Substitutions in a nanobody against the Tgr7_2199 dioxygenase domain

The target is the Fe2OG dioxygenase domain of the PKHD-type hydroxylase Tgr7_2199 from Thioalkalivibrio sulfidiphilus.

Target sequence: KLSGAFFARYLPGMQYGAHVDDPVMGPEGGRYRTDVSVTVFIGEPQSYEGGELVVETDFGEQQVKLPAGHAVIYPSSSLHRVSPVTGGERLVAVAWAES

Starting nanobody, numbered sequentially along the chain: QVQLVESGGGSVQPGESLRLSCQASGRTFSKMNMAWYRQAPGKQRELVARILIGGALIYGDSAWGRFTISRDNTRNTVYLQMTSLNVEDTAVYYCNGALVDPNGGGGYDDYWGRGTQVTVSS

Backbone model:
Amino acid sequence: KLSGAFFARYLPGMQYGAHVDDPVMGPEGGRYRTDVSVTVFIGEPQSYEGGELVVETDFGEQQVKLPAGHAVIYPSSSLHRVSPVTGGERLVAVAWAES
Amino acid sequence: QVQLVESGGGSVQPGESLRLSCQASGRTFSKMNMAWYRQAPGKQRELVARILIGGALIYGDSAWGRFTISRDNTRNTVYLQMTSLNVEDTAVYYCNGALVDPNGGGGYDDYWGRGTQVTVSS
Repeated sequence: KLSGAFFARYLPGMQYGAHVDDPVMGPEGGRYRTDVSVTVFIGEPQSYEGGELVVETDFGEQQVKLPAGHAVIYPSSSLHRVSPVTGGERLVAVAWAES
Repeated sequence: QVQLVESGGGSVQPGESLRLSCQASGRTFSKMNMAWYRQAPGKQRELVARILIGGALIYGDSAWGRFTISRDNTRNTVYLQMTSLNVEDTAVYYCNGALVDPNGGGGYDDYWGRGTQVTVSS
């Protein structure tokens, strides 16, 4: 089961500090589990500076900055962050799925 | 304890604009992700927009391109600027605040305002 899509916009100076995603999301009466996080890249990687998605994995820290139209999937329980954007605009669509 | 009070709702015609405000009490505003939700009659409450303490802006599909969320930490206020309103935007709009654990957790201590009615009709 997949949540609806949300659009996240980072302008220069914006970031998202290290965190794990909430294990349950959605409004009262429509709550869902967030077992898996999905990020779909909308902007091209060369159109912004910084703004890497950084995910802790069993193989260490992985930096993710994919071409427009590509997606990354990772466990919502993974520690992750978005490094500060220092130029341009990071625009992604985000969603969550039950596994 | 945080109290959230919305204002700025009202009746407007399609195509018009409206600006909602949410005033937060307490000293934790700068540590909160702030959001606007809405609930139309017969529908579930849905996220309109969220602004994170790190500044990032998150928009639901219905708001993308038309609404802008912003915050003023010196006034403990979050805003929702709504443009190009249509009848489907008619709803009660709720301010939401969630304390962010500095060690990584998010959204666990939610606070809600009582809501402000927005009505779009010709």

All structures and binding effects here are computed estimates that only experiments could confirm.

What happens to binding when the binder carries Y59L and G104L? It probably deteriorates sharply. Binder Tyr59, in CDR2, makes a backbone hydrogen bond with target Phe7, while Gly104, in CDR3, only grazes target Ala18, His19 and Val20. The variant has no reliable predicted pose, so we cannot tell which leucine is responsible. We keep the starting design.

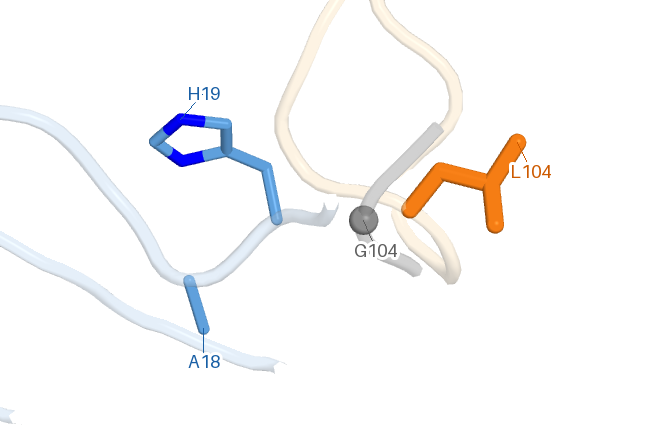
G104L near target Ala18 and His19, with the old side chain gray, the new one orange and target residues blue. Dashes in these pictures mark polar contacts in a single prediction; the text follows the consensus of the predictions, so the two can differ.

Can you tell me whether A56P with Y59V damages the interface? No, the pair likely benefits binding. In CDR2, binder Ala56 rests on target Tyr10, whereas proline also reaches Ala8 and Tyr16. Its ring may both fill space among these side chains and stiffen the loop. Val59 keeps the backbone bond to target Phe7. Nearby, binder Leu57 gains contact with target Met14, and binder Ile58 loses target Ala8. The credit belongs to the pair, and both carry forward into the best design so far.

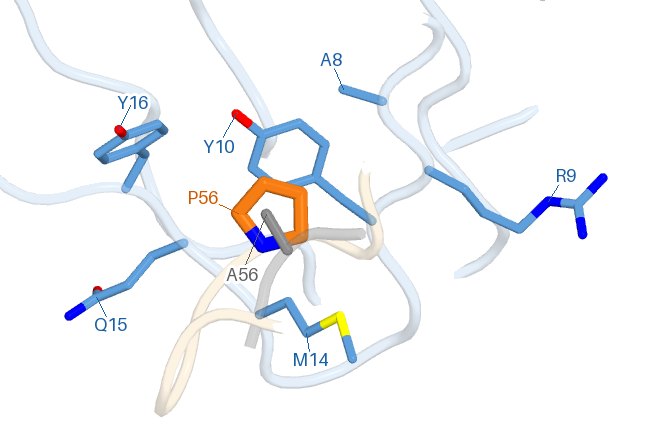
A56P among target Ala8, Tyr10 and Tyr16.

Would you expect L57A, I58W and Y108H to destabilise the complex? Yes, it is likely much less stable, and no convincing pose emerges. Binder Leu57 bonds to target Arg9 backbone to backbone and lies against Met14, while binder Ile58 rests on target Phe6. Shrinking one and enlarging the other may spoil that fit. Binder Tyr108, in CDR3, has no lasting contact to lose.

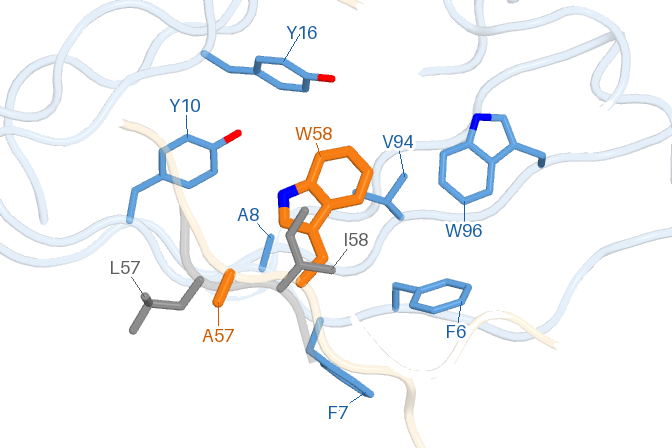
I58W and L57A with target Phe6, Phe7, Ala8 and Tyr10.

Do G54N, L57N and G104L tend to improve or spoil binding? They are predicted to spoil it. The binder's CDR2 keeps its backbone bonds, from position 54 to target Gln15 and from 57 to target Arg9, and position 104 makes no steady contact before or after. What disappears is the packing against target Met14, plausibly because polar asparagine is a poor partner for that greasy side chain.

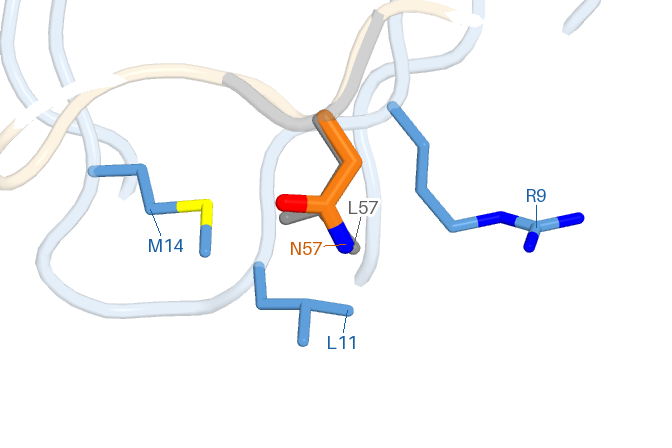
L57N beside target Arg9, Leu11 and Met14.

Does the combination of G54R, P56S and L57P favour binding or disfavour it? The prediction strongly disfavours it and yields no dependable pose. Serine lacks the ring that binder Pro56 sets against the target's aromatic residues. Proline at 57 has no amide hydrogen, which could break the backbone pairing with target Arg9. Arginine also adds bulk and charge near target Gln15, so there are several suspects.

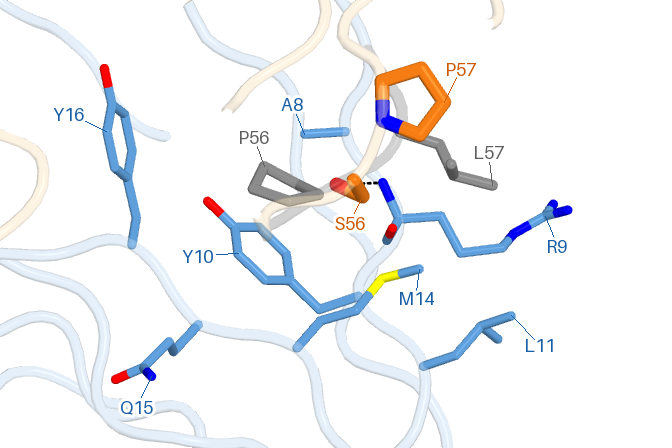
P56S and L57P with target Arg9, Tyr10, Met14 and Tyr16.

What happens when the binder carries G54A, P56D and I58V? Binding probably becomes far weaker, and the binder cannot be placed with confidence. Alanine and valine are modest changes beside target Gln15 and Phe6. Aspartate is more drastic, putting a charge where proline meets target Ala8, Tyr10 and Tyr16. That makes it the likeliest cause, though it is not tested alone.

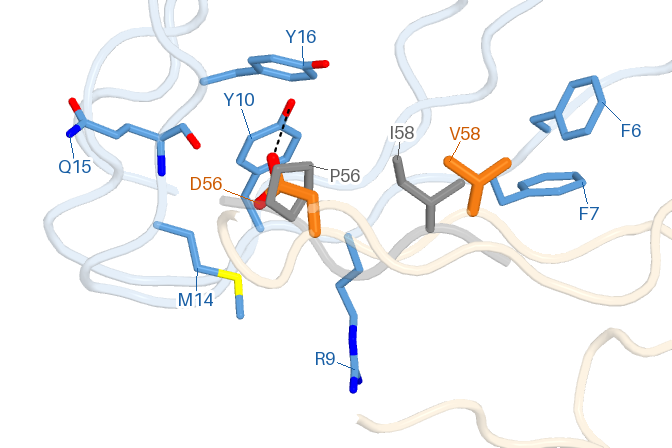
P56D and I58V with target Phe6, Tyr10 and Tyr16.

Can you say whether L52M, P56D and G104H damage the interface? Yes, binding likely suffers badly, with no trustworthy pose. Binder Leu52, in CDR2, and Pro56 both lean on target Tyr16, so both contacts are altered at once, while Gly104 has no regular partner. Seeing Asp56 again in different company strengthens the suspicion that charge is unwelcome there.

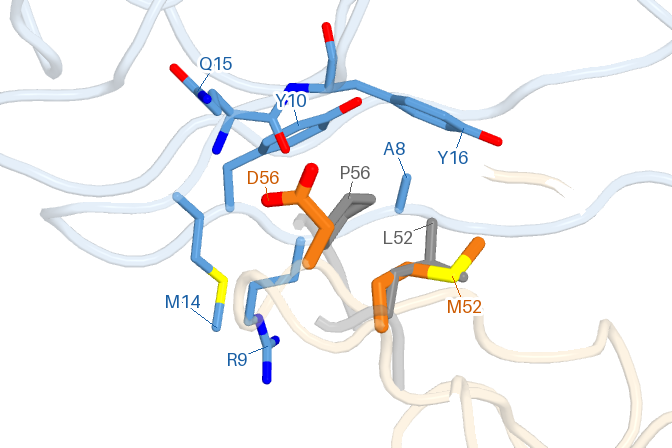
P56D and L52M, laid onto the earlier design's pose, near target Tyr10 and Tyr16.

Would you expect G54N, P56I and Y108D to destabilise the complex? Yes, it is likely destabilised severely, and the pose becomes uncertain. We have seen binder Asn54 keep its bond to target Gln15, and Tyr108 has no steady contact, so attention falls on position 56. Isoleucine is nonpolar, which suggests that proline's shape or rigidity matters as well as its greasiness.

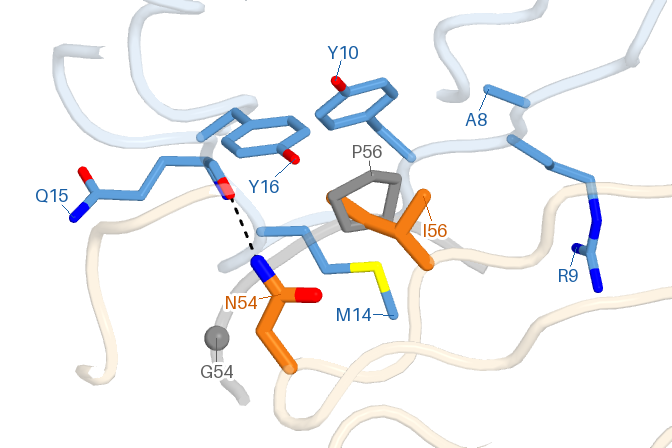
P56I and G54N with target Tyr10, Gln15 and Tyr16.

Do V59M and Y108R tend to help binding or to harm it? They are expected to harm it greatly, leaving no credible pose. Binder Val59 holds target Phe7 through its backbone, which methionine could also do, and Tyr108 has no persistent partner. The contacts do not explain this result.

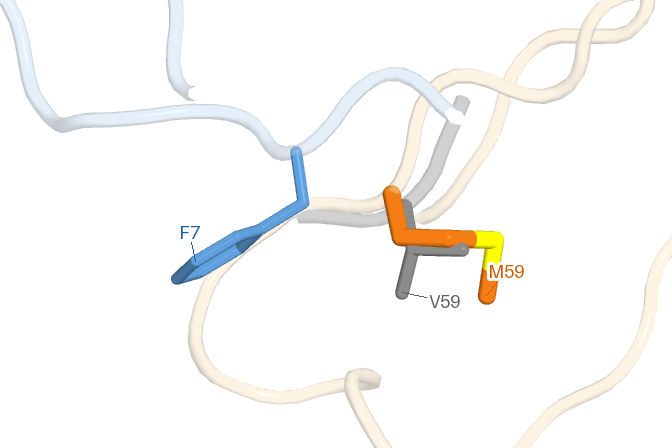
V59M beside target Phe7.

Do G54Q, V59Y and L99F favour binding or disfavour it? They are predicted to favour it. Binder Gln54 keeps the backbone bond to target Gln15, and the restored Tyr59 keeps the one to target Phe7. Position 99, in CDR3, makes no steady contact as either leucine or phenylalanine. Since these contacts are unchanged, the source of the gain is unclear. All three substitutions join Pro56 in the best design so far.

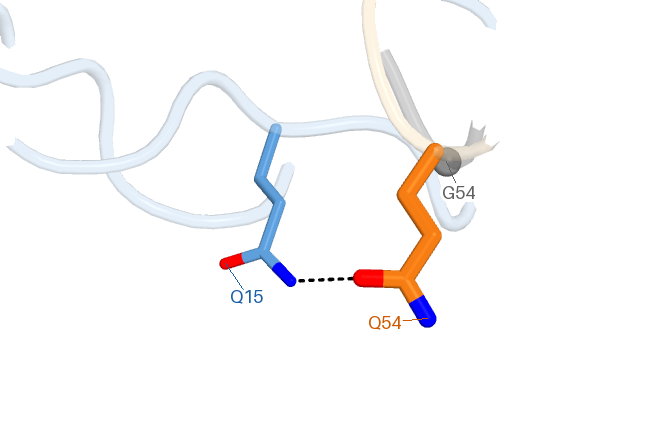
G54Q beside target Gln15.

What becomes of binding with G55P, L57A and N103I? It probably falls steeply, and no pose is well supported. Binder Leu57 now lies against target Arg9, Leu11 and Met14, a surface alanine is too short to cover. Binder Gly55, in CDR2, only brushes target Met14 and Gln15, but proline would restrict its backbone. Binder Asn103, in CDR3, hardly meets target Ala18, so the CDR2 changes seem the likelier causes.

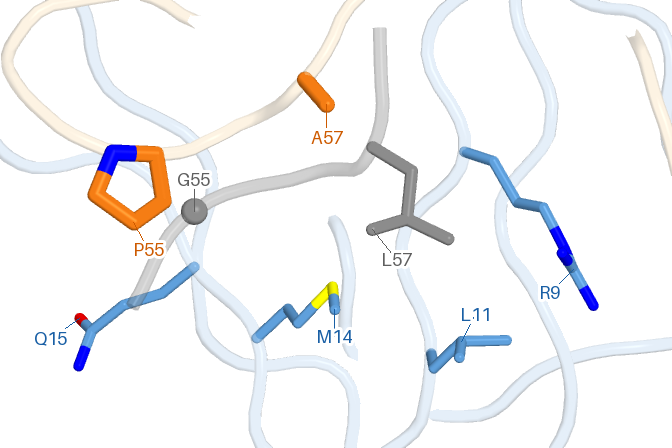
L57A and G55P with target Arg9, Leu11, Met14 and Gln15.

Can you tell whether P56L, N103Q and G104L damage the interface? Yes, binding likely suffers heavily. CDR3 does gain contacts: binder Gln103 hydrogen-bonds to the backbone of target Asp22 and touches Met25, while Leu104 settles against target Tyr16, Val94 and Trp96. But binder Leu56 retains only target Tyr10, Gln54 loses its bond to target Gln15, and Leu57 loses target Met14. The new contacts apparently cannot compensate for a disturbed CDR2.

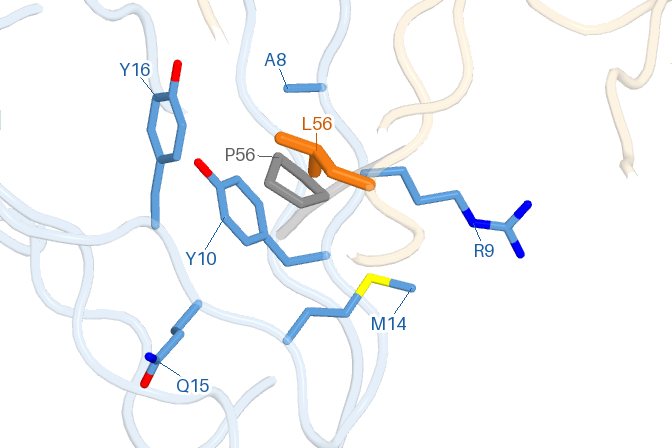
P56L among target Ala8, Tyr10 and Tyr16.

Would you expect P56Q, L57F and I58S to destabilise the complex? Yes, the modelled complex is far less stable and has no settled pose. These neighbouring binder residues form a nonpolar stretch running from target Tyr16 to Phe6. Making both ends polar and the middle bulkier probably undoes the fit, though we cannot apportion the loss.

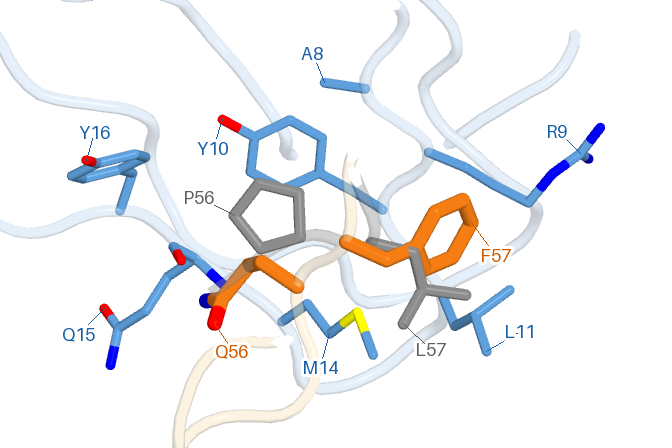
P56Q and L57F, laid onto the earlier design's pose, with target Tyr10, Leu11, Met14 and Tyr16.

Do P56T, L57V and N103G tend to improve or spoil binding? They are predicted to spoil it badly, with no reliable placement of the binder. Threonine brings a hydroxyl to proline's spot by target Tyr10 and Tyr16, and valine has less reach than leucine toward target Leu11 and Met14. Either seems more consequential than losing the faint touch of binder Asn103 on target Ala18.

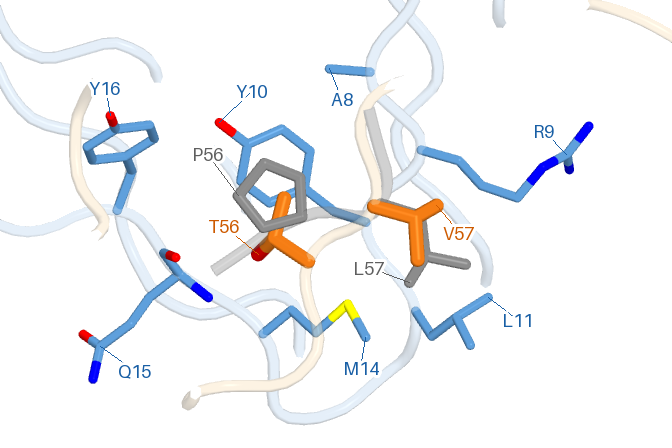
P56T and L57V, laid onto the earlier design's pose, with target Tyr10, Leu11, Met14 and Tyr16.

Does L57Q with Y59W favour binding or disfavour it? The computation strongly disfavours it. Both positions keep their backbone bonds, and binder Gln57 adds a hydrogen bond to target Arg9 but gives up leucine's packing. Binder Trp59 leans on Arg9, while the binder's framework residue Trp64 loses it. Binder Gln44 and Asp61 also gain bonds to the backbones of target Gly29 and Ala5, respectively. Extra hydrogen bonds seem a poor exchange for the lost nonpolar contacts.

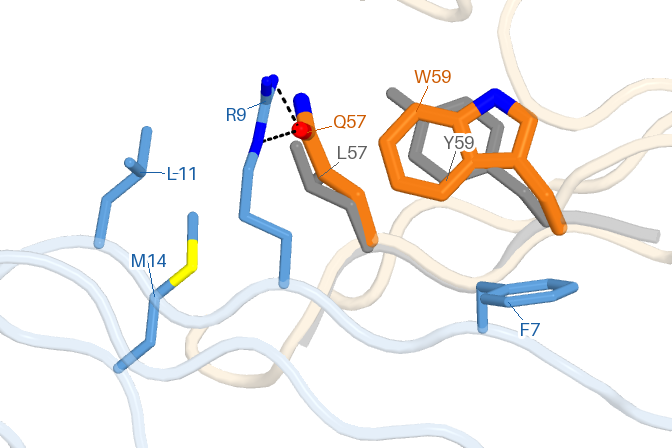
L57Q and Y59W with target Phe7, Arg9, Leu11 and Met14.

What happens to binding with G55M and I58V? It probably deteriorates a great deal. Binder Val58 still rests on target Phe6, and Met55 reaches target Tyr16, which glycine does not. However, binder Leu52 loses Tyr16, and binder Trp64 loses target Arg9. Methionine may simply displace an existing partner of the tyrosine.

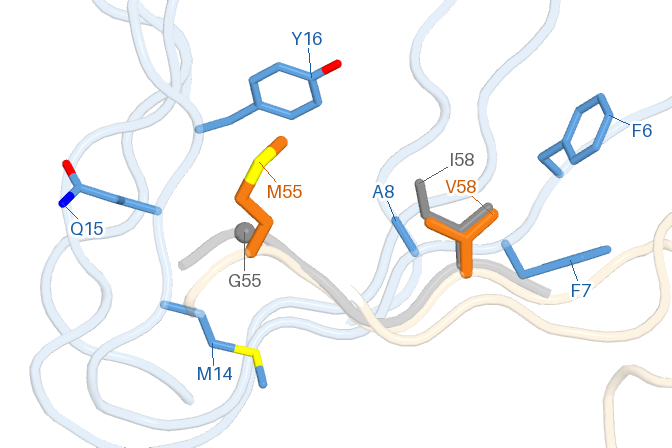
I58V and G55M with target Phe6, Met14 and Tyr16.

Can you tell me whether Y59E and G105R damage the interface? Yes, binding likely suffers greatly. Binder Glu59 keeps its backbone bond and forms a salt bridge with target Arg9. In CDR3, Arg105 forms another with target Asp22, which glycine only skims, and binder Ile58 regains target Ala8. Yet binder Gln54 loses its bond to target Gln15, and Trp64 again loses Arg9. Exposed salt bridges often gain little over contact with water, and may not repay those losses.

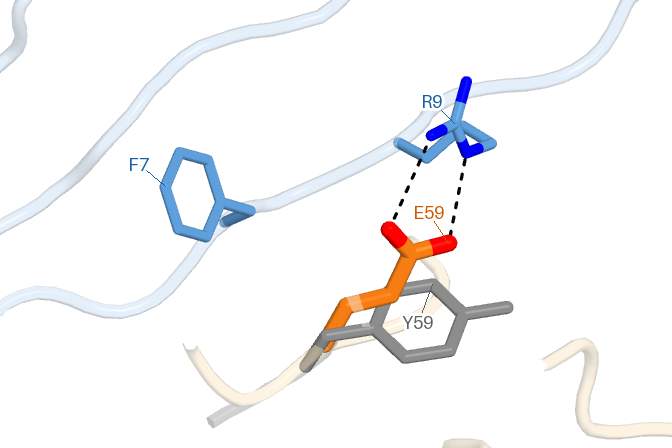
Y59E beside target Phe7 and Arg9.

Would you expect L52F, G55P and N103Y to destabilise the complex? Yes, it is likely destabilised by a wide margin. Binder Phe52 fails to keep leucine's contact with target Tyr16, perhaps because its flat ring fits differently. Binder Pro55 gains target Met14 and Ile58 gains target Ala8, while Tyr103 merely grazes target His19 and Val20. As before, losing Tyr16 from position 52 accompanies a large predicted drop.

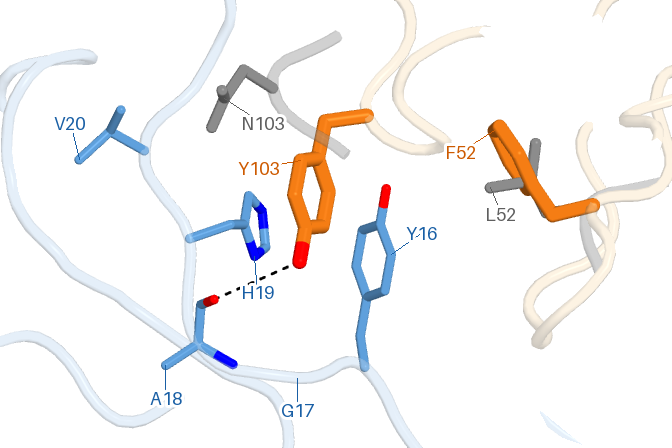
N103Y and L52F, with the old binder laid onto the new pose, near target Tyr16, His19 and Val20.

Do Q54G and N103G tend to improve or spoil binding? In the prediction they seem to do neither. Binder Gly54 keeps the backbone bond to target Gln15, and Gly103 only brushes target Asp22, Met25 and Trp96. Neither side chain appears essential, unless their effects cancel. The best design so far stays unchanged.

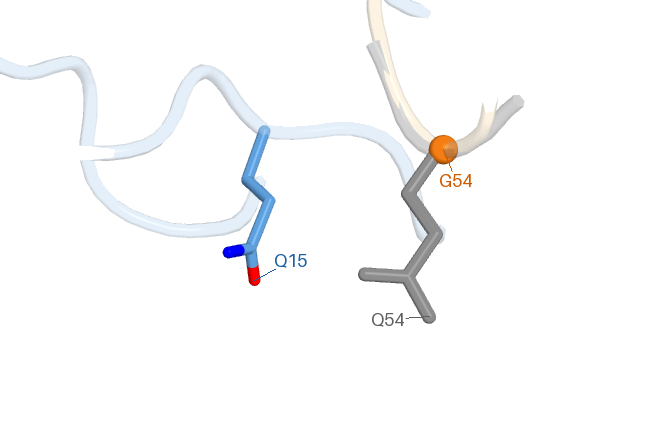
Q54G beside target Gln15.

The best design overall carries G54Q, A56P and L99F, with Tyr59 restored. It is predicted to bind far better than the start, with moderate confidence in its interface.

Its sequence is: QVQLVESGGGSVQPGESLRLSCQASGRTFSKMNMAWYRQAPGKQRELVARILIQGPLIYGDSAWGRFTISRDNTRNTVYLQMTSLNVEDTAVYYCNGAFVDPNGGGGYDDYWGRGTQVTVSS

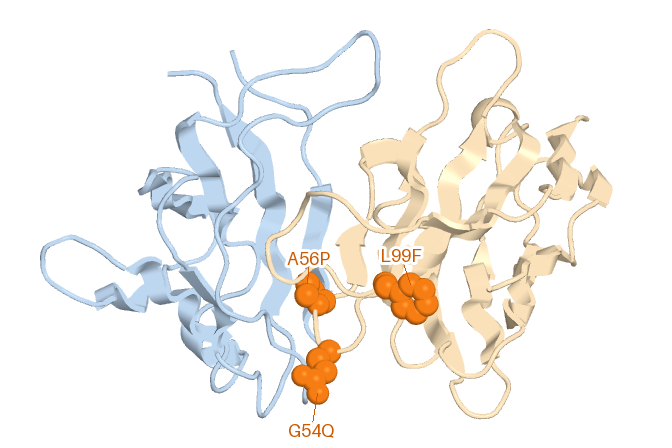
The final complex, with the target pale blue, the binder pale orange and side chains that differ from the start as orange spheres.

So what does this target want? The predictions favour a CDR2 that pairs backbone to backbone with it, through binder positions 57 and 59 to target Arg9 and Phe7 on a strand, and through position 54 to target Gln15 in a loop. Glycine or glutamine serves at 54, and tyrosine or valine at 59.

Around those bonds they favour closely fitted nonpolar side chains: proline at 56 against target Ala8, Tyr10 and Tyr16, leucine at 57 against Arg9, Leu11 and Met14, leucine at 52 against Tyr16, and isoleucine at 58 against Phe6. The binder's framework completes the interface, with Leu47 on target Phe6 and Trp64 on target Phe7, Arg9 and Leu91.

They argue against replacing binder Pro56 or Leu57, enlarging Gly55, or trading this packing for salt bridges, extra hydrogen bonds or CDR3 contacts. Because every variant combines substitutions, each preference for a single position remains an inference.